# Side-chain choices in a minibinder against a Nocardia ESAT-6-like protein

The helices of this ESAT-6-like protein from Nocardia mix bulky hydrophobic residues with small alanines and glycines and with charged side chains. A binder has to fit that uneven surface while paying the cost of displacing water from any polar group it covers.

Target sequence: MTTTNSGGYSVDLEHLNDVTTRLGGLVGFIADSLAGLDSRIAAAHQSWSGQAADAHATAHREWSQAATEAREGIDTMRAAAATAHTAYTDALTTNLGILGR

Starting minibinder, 86 residues: NLLRRKLKKKVKKYVKKIIKIIEKTFDEEVEVIPDEGVKEGRKSGAKKFIKFFKKLEEVEDPEILEIAADVLEKLKKKLKALEASN

In silico complex, binder last:
Amino acid sequence: MTTTNSGGYSVDLEHLNDVTTRLGGLVGFIADSLAGLDSRIAAAHQSWSGQAADAHATAHREWSQAATEAREGIDTMRAAAATAHTAYTDALTTNLGILGR
Amino acid sequence: NLLRRKLKKKVKKYVKKIIKIIEKTFDEEVEVIPDEGVKEGRKSGAKKFIKFFKKLEEVEDPEILEIAADVLEKLKKKLKALEASN
């Protein structure tokens, strides 16, 4: 921050909190959807038999690889969201301390 | 067959909407986040989500398409509700 403006700074912090909250919701909804997809596809795969199991094996393998990569993305974004939340909380504490003086 | 084609159209429709919400949320985040480590982590995660959803458009297996269409419809609804709350 090259300039300190209480109104501008306050707006930035509120916007950061708003965006961080929406990102957390986005990641959560995606994680729930991935878990649901993974569970249902795994169940379908177990119910496949004979020629059906062979016909779907490549698709199931490709799904499993993509799901692993998406879970890594979920973990990465969750770690980043936690860091942003801490930074937001620290900024609020710092601003309140400054203002309280 | 006709069912498979209908399911692929649904999946493509939902994927398109989901990707737009992800990109919009990321654009807004980048403007307000000062920490480069946090920004990089979110860029990496967002790219992986978009790549995953784009791969779902390529799915040919009808049983996987049926499952994907159902789950993606529900995800789209939750994400639209999240977007509208802002």

All structures and binding outcomes here come from computation, not measurement. Substitutions are always in the binder, and each design is built from and compared with the current lead, initially the starting sequence.

## 1. Leu56Met and Lys78Leu

The starting binder has no reliable pose from which to read contacts. What follows from Leu56Met in helix 2 and Lys78Leu in helix 3?

Result: The pair is expected to reduce affinity. The pose remains uncertain, so contacts cannot explain why.

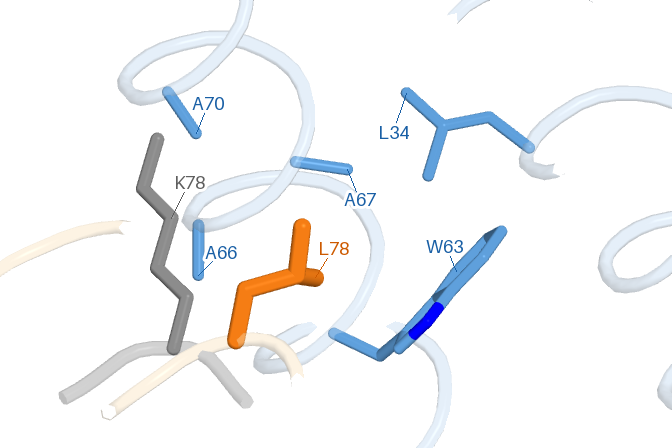
Lys78Leu with target Leu34, Trp63 and Ala70, showing the old side chain in gray, the new in orange and target residues in blue. These views use one predicted model apiece and draw its polar contacts as dashes; the text follows the consensus of the predictions, so the two can differ.

## 2. Arg42Leu

Binder Arg42, in helix 2, likewise has no assignable partners. How does Arg42Leu fare?

Result: This design is predicted to bind far better and becomes the current lead. A well-defined pose appears, with Leu42 against target Met77 and Ala80. That nonpolar patch probably accepts leucine more readily than a long, charged arginine.

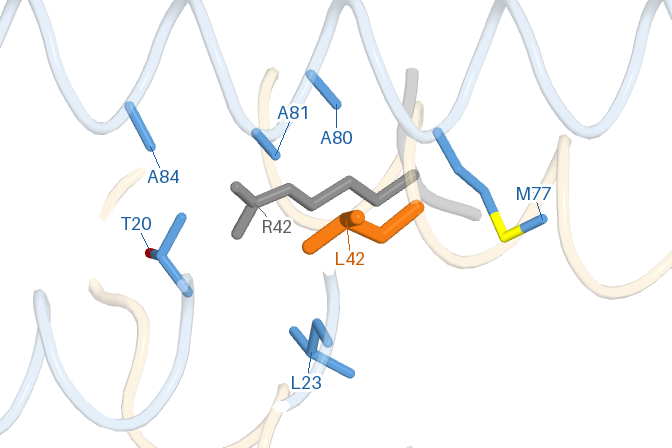
Arg42Leu with target Leu23, Met77 and Ala80.

## 3. Lys78Arg

Binder Lys78 rests on target Phe29. What does Lys78Arg do?

Result: Predicted affinity hardly moves, and the lead stands. Arg78 keeps that contact and adds a salt bridge to target Asp32, perhaps too exposed to water to contribute much.

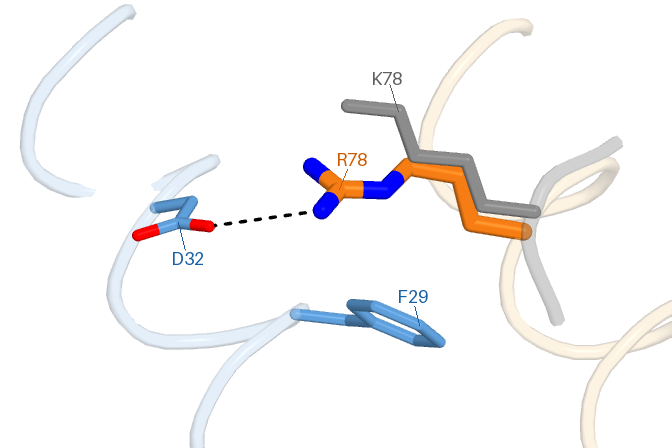
Lys78Arg with target Phe29 and Asp32.

## 4. Ala68Ile

In helix 3, Ala68 grazes target Leu37. Does the larger side chain of Ala68Ile matter?

Result: Binding is predicted to be similar, so alanine stays. Ile68 sits against Leu37, and binder Phe49 reaches target Gly73, without evident benefit.

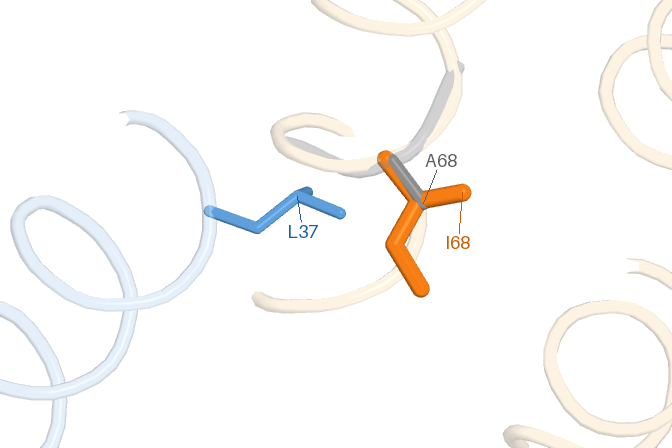
Ala68Ile with target Leu37.

## 5. Leu56Tyr, Ile67Met and Leu82Asp

Leu56 touches target Trp63, Ile67 meets target Arg40 and Ile41, and Leu82 covers target Arg22, Leu26 and Phe29. What happens when all three change?

Result: The design is predicted to bind far worse and is dropped. No dependable pose remains. Placing aspartate's charge on a largely hydrophobic patch is a plausible cause, though no substitution is isolated.

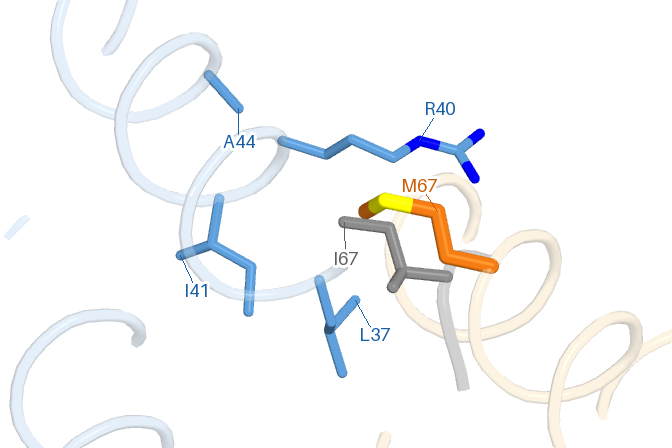
Ile67Met with target Leu37, Arg40 and Ile41.

## 6. Gly45Arg and Phe49Trp

Along helix 2, Gly45 skims target Gly73, Thr76 and Met77, while Phe49 contacts target Ile30, Ala70 and Ile74. What comes of enlarging both?

Result: Reduced affinity is expected, and neither is kept. Arg45 meets target Gly73, and Trp49 trades target Ile74 for Val27. Binder Leu42 and Lys48 lose target Ala80 and Gly73, respectively, suggesting that the bulk displaces the helix.

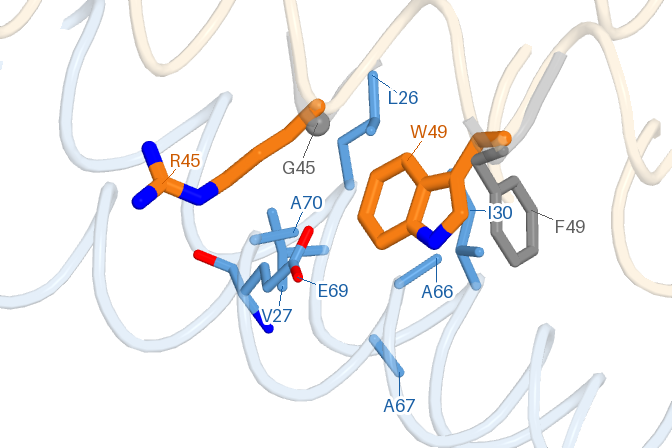
Gly45Arg and Phe49Trp with target Val27, Ile30 and Ala70.

## 7. Glu29Ala, Phe49Ile and Lys78Arg

Glu29 in helix 1 touches target Val19 and pairs with target Arg22. Phe49 lies on target Ile30, Ala70 and Ile74, and Lys78 on target Phe29. How does this combination compare?

Result: It is expected to enhance affinity, and all three substitutions enter the current lead. Ile49 contacts target Ile30, Gly73, Ile74 and Met77, while Arg78 stays on Phe29. Ala29 only brushes the target, and binder Glu28 takes over the Arg22 salt bridge. Binder Ile33 replaces Val38 on target Ala84, and Leu42 leaves target Met77. An aliphatic residue may fit position 49 better, but the credit cannot be assigned.

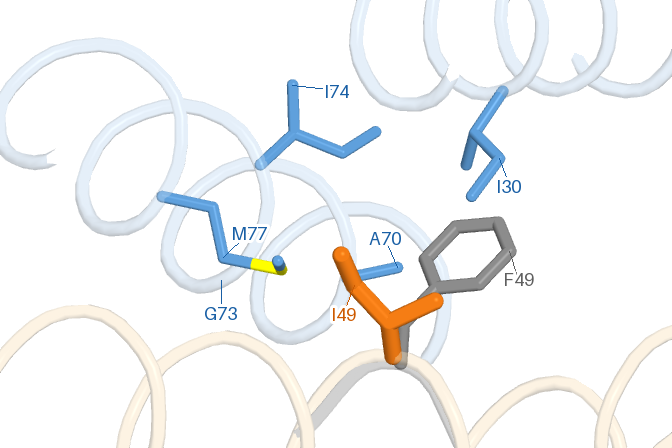
Phe49Ile with target Ile30, Gly73, Ile74 and Met77.

## 8. Ile49Leu

Ile49 now spans target Ile30, Gly73, Ile74 and Met77. Does moving its branch point through Ile49Leu make a difference?

Result: Little change in affinity is expected, and isoleucine remains. Leu49 exchanges target Ile74 for Ala70, so the patch seems to accommodate either shape.

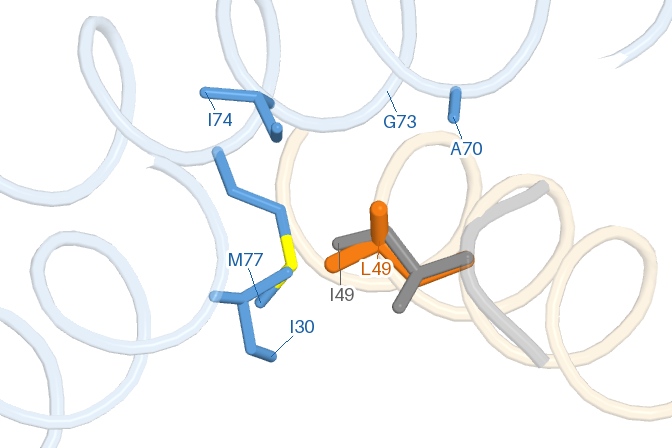
Ile49Leu with target Ile30, Ala70 and Ile74.

## 9. Thr25Val

Thr25 in helix 1 leans on target Leu23 and Leu26. What if Thr25Val replaces its hydroxyl with a methyl?

Result: The design is predicted to bind about as well, leaving the lead unchanged. Valine touches the same leucines, suggesting that the shared shape matters more than polarity.

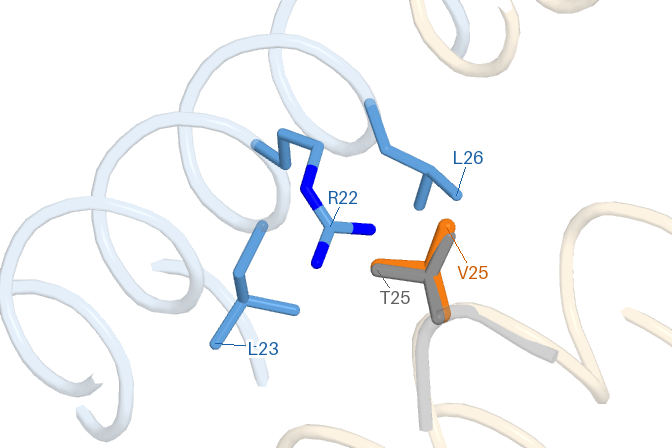
Thr25Val with target Leu23 and Leu26.

## 10. Ala29Leu, Ile49Leu and Asn86Gln

Ala29 lightly touches target Val19 and Leu23, terminal Asn86 grazes target Asp18 and Arg22, and Ile49 occupies the patch around target Ile74. What do these substitutions do together?

Result: Much worse binding is predicted, and the design is set aside. Its pose is unresolved. Since Ile49Leu alone is neutral, suspicion falls on the other two or on the combination.

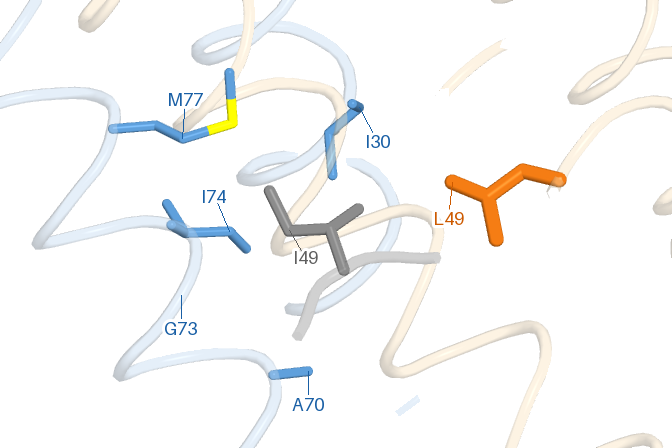
Ile49Leu, overlaid on the earlier pose, with target Ile30, Ile74 and Met77.

## 11. Glu28Val and Leu79Asp

Glu28 forms a salt bridge with target Arg22, and Leu79 in helix 3 covers target Leu26 and Phe29. What is the effect of removing one acid and introducing another?

Result: The pair is expected to reduce affinity sharply and is discarded. Val28 loses the salt bridge, Asp79 retains only Phe29, and binder Leu75 leaves target Ile30. Both the broken ion pair and a carboxylate among hydrophobic residues could contribute.

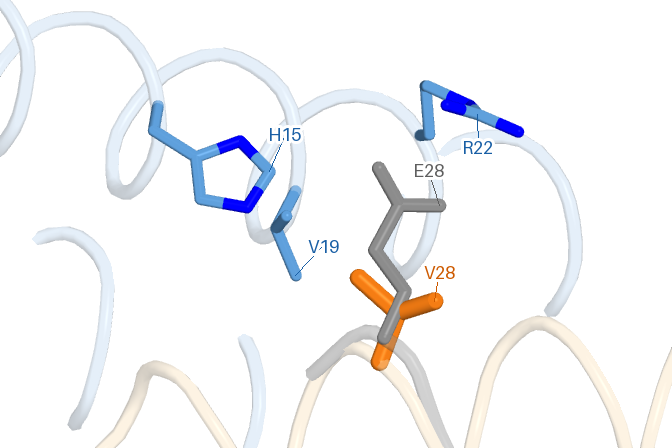
Glu28Val with target His15, Val19 and Arg22.

## 12. Phe26Val and Lys48Ile

Phe26 in helix 1 has no consistent target partner. Lys48 in helix 2 lies along target Glu69 and Gly73 and pairs with target Glu72. How do two branched aliphatic replacements perform?

Result: Better binding is predicted, making this the current lead. Val26 just reaches target Met77, Ile48 keeps only Gly73, and binder Lys51 loses its salt bridge to Glu69. These contacts do not readily explain the gain.

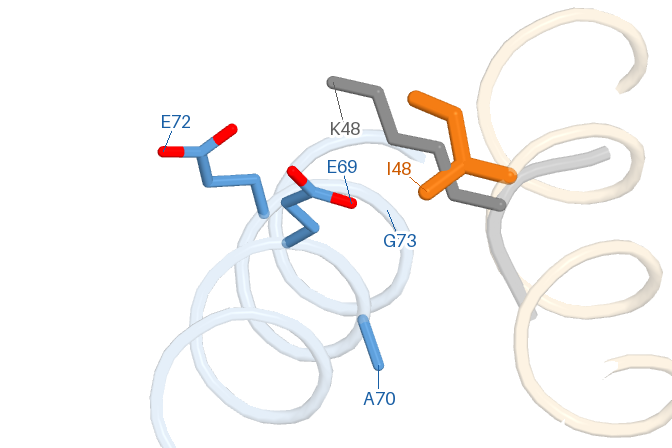
Lys48Ile with target Glu69, Glu72 and Gly73.

## 13. Leu42Phe, Ile49Leu and Asp70Glu

Leu42 now touches target Leu23 and Ala80, Ile49 holds its usual patch, and Asp70 in helix 3 pairs with target Arg40. What follows when each keeps its chemical character but changes shape?

Result: Expected affinity is about level, so none is carried forward. Phe42 adds target Met77 and Ala81, Leu49 trades Met77 for target Ala70, and Glu70 preserves the salt bridge. Position 42 apparently has room for a ring.

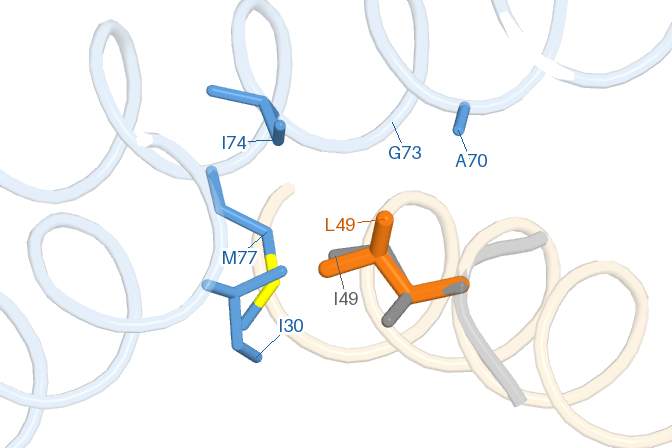
Ile49Leu with target Ala70, Ile74 and Met77.

## 14. Val38Trp, Gly41His and Gly45Leu

In helix 2, Val38 contacts target Ala80, Thr83 and Ala84, while Gly41 and Gly45 both skim target Thr76 and Met77. How does this face respond to larger residues?

Result: A large loss of affinity is predicted, and the lead holds. Trp38 keeps only Ala80, His41 finds no lasting partner, and Leu45 meets target Gly73 and Met77. Binder Ile33, Leu42 and Ile48 all lose contacts, as though the added bulk props the helices apart.

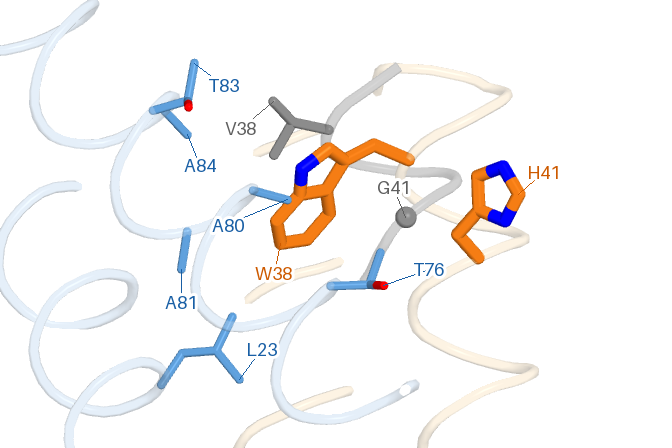
Val38Trp and Gly41His with target Thr76, Ala80 and Ala84.

## 15. Val30Ile and Ile48Lys

Binder Val30, in helix 1, makes no persistent target contact, and Ile48 touches target Gly73. What happens when Val30Ile accompanies the return of lysine?

Result: Binding is predicted to stay much the same, and neither is adopted. Position 30 remains unengaged, while binder Lys48 and Lys51 regain salt bridges to target Glu72 and Glu69. This hints that Phe26Val matters more than Lys48Ile in design 12.

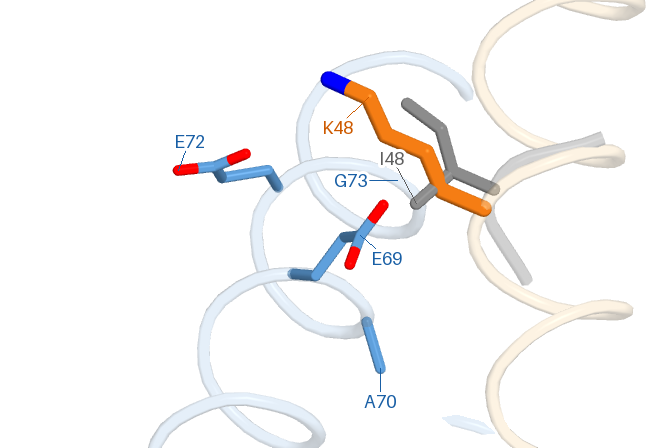
Ile48Lys with target Glu69, Glu72 and Gly73.

## 16. Val38Ile, Gly41Ala and Leu82Gln

Val38 and Gly41 face the area around target Ala80, and Leu82 covers target Arg22, Gly25, Leu26 and Phe29. What do two small enlargements and a polar amide bring?

Result: No clear shift in affinity is expected, so the lead is retained. Ile38 keeps valine's partners, and Ala41 makes only glancing contact. Gln82 loses Leu26 but hydrogen-bonds to the Arg22 backbone, which may compensate.

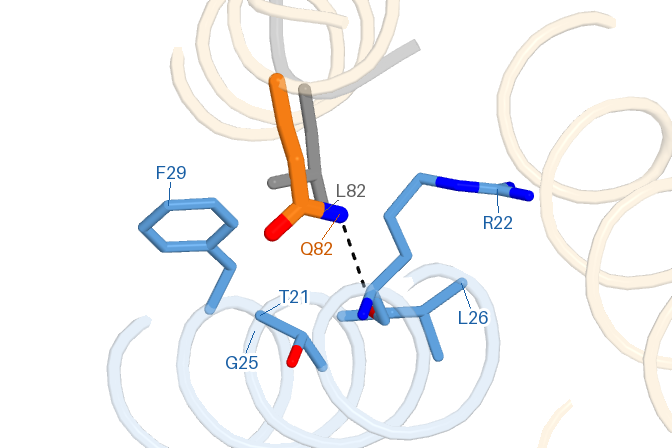
Leu82Gln with target Arg22, Gly25, Leu26 and Phe29.

## 17. Ile49Val

Ile49 contacts target Ile30, Gly73, Ile74 and Met77. Does trimming one carbon with Ile49Val alter the outcome?

Result: The design is predicted to bind comparably, and isoleucine stays. Val49 gives up only Met77, a contact that appears dispensable at this position.

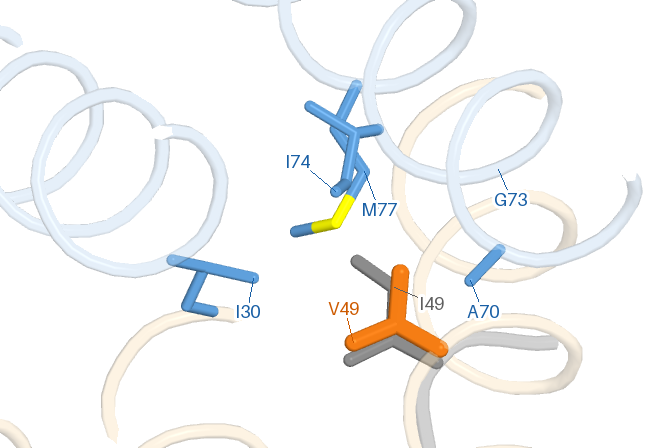
Ile49Val with target Ile30, Ile74 and Met77.

## 18. Gly45Gln and Ile67Glu

Gly45 passes close to target Gly73, Thr76 and Met77, and Ile67 in helix 3 rests on target Arg40 and Ile41. How do polar replacements fare?

Result: They are expected to reduce affinity greatly and are not kept. Glu67 forms a salt bridge with Arg40 but loses Ile41. Gln45 presses on glycine's former neighbors, and contacts shift along helix 2. Crowding, lost hydrophobic contact or both may be responsible.

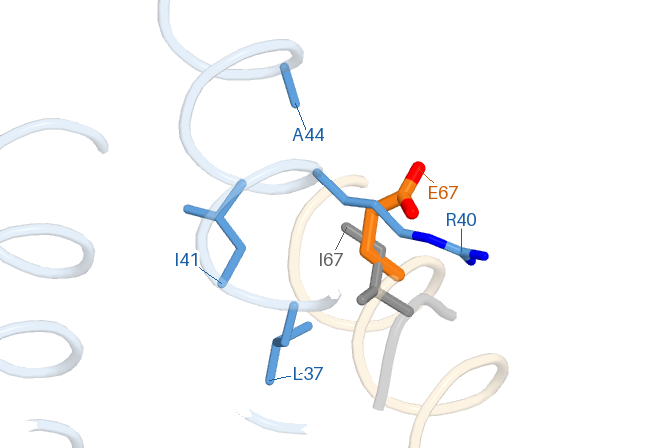
Ile67Glu with target Arg40 and Ile41.

## What this target wants from a binder

Design 12 is the best overall and is predicted to bind far better than the start, with a confidently modelled interface. It carries Phe26Val, Glu29Ala, Arg42Leu, Lys48Ile, Phe49Ile and Lys78Arg.

Final sequence: NLLRRKLKKKVKKYVKKIIKIIEKTVDEAVEVIPDEGVKEGLKSGAKIIIKFFKKLEEVEDPEILEIAADVLEKLKKRLKALEASN

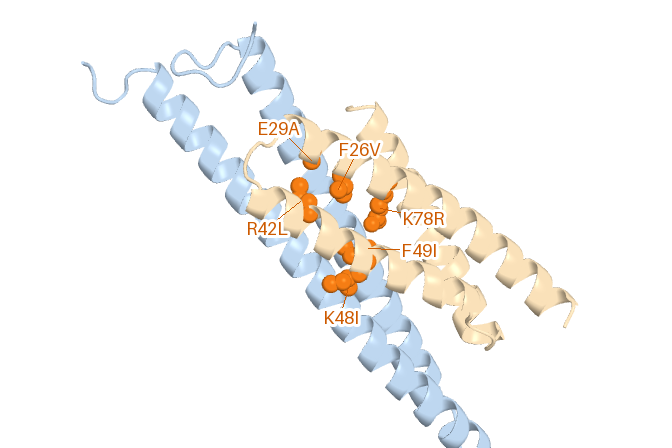
The final complex, with the target pale blue, the binder pale orange and side chains that differ from the start as orange spheres.

The predictions favor a broad hydrophobic face. The clearest preference is for a nonpolar residue at binder position 42, facing target Leu23 and Ala80. Position 49 accepts isoleucine, leucine or valine against target Ile30. Binder Phe52 and Leu56 cover target Trp63, Ile67 meets target Ile41, and Leu75, Leu79 and Leu82 gather around target Phe29.

Binder Glu28, Lys55 and Asp70 pair with target Arg22, Glu69 and Arg40, respectively, although extra salt bridges bring no clear predicted gain. On the evidence of combined substitutions, the predictions also favor keeping binder positions 41 and 45 small and position 38 moderate in size, and avoiding acids at positions 67, 79 and 82.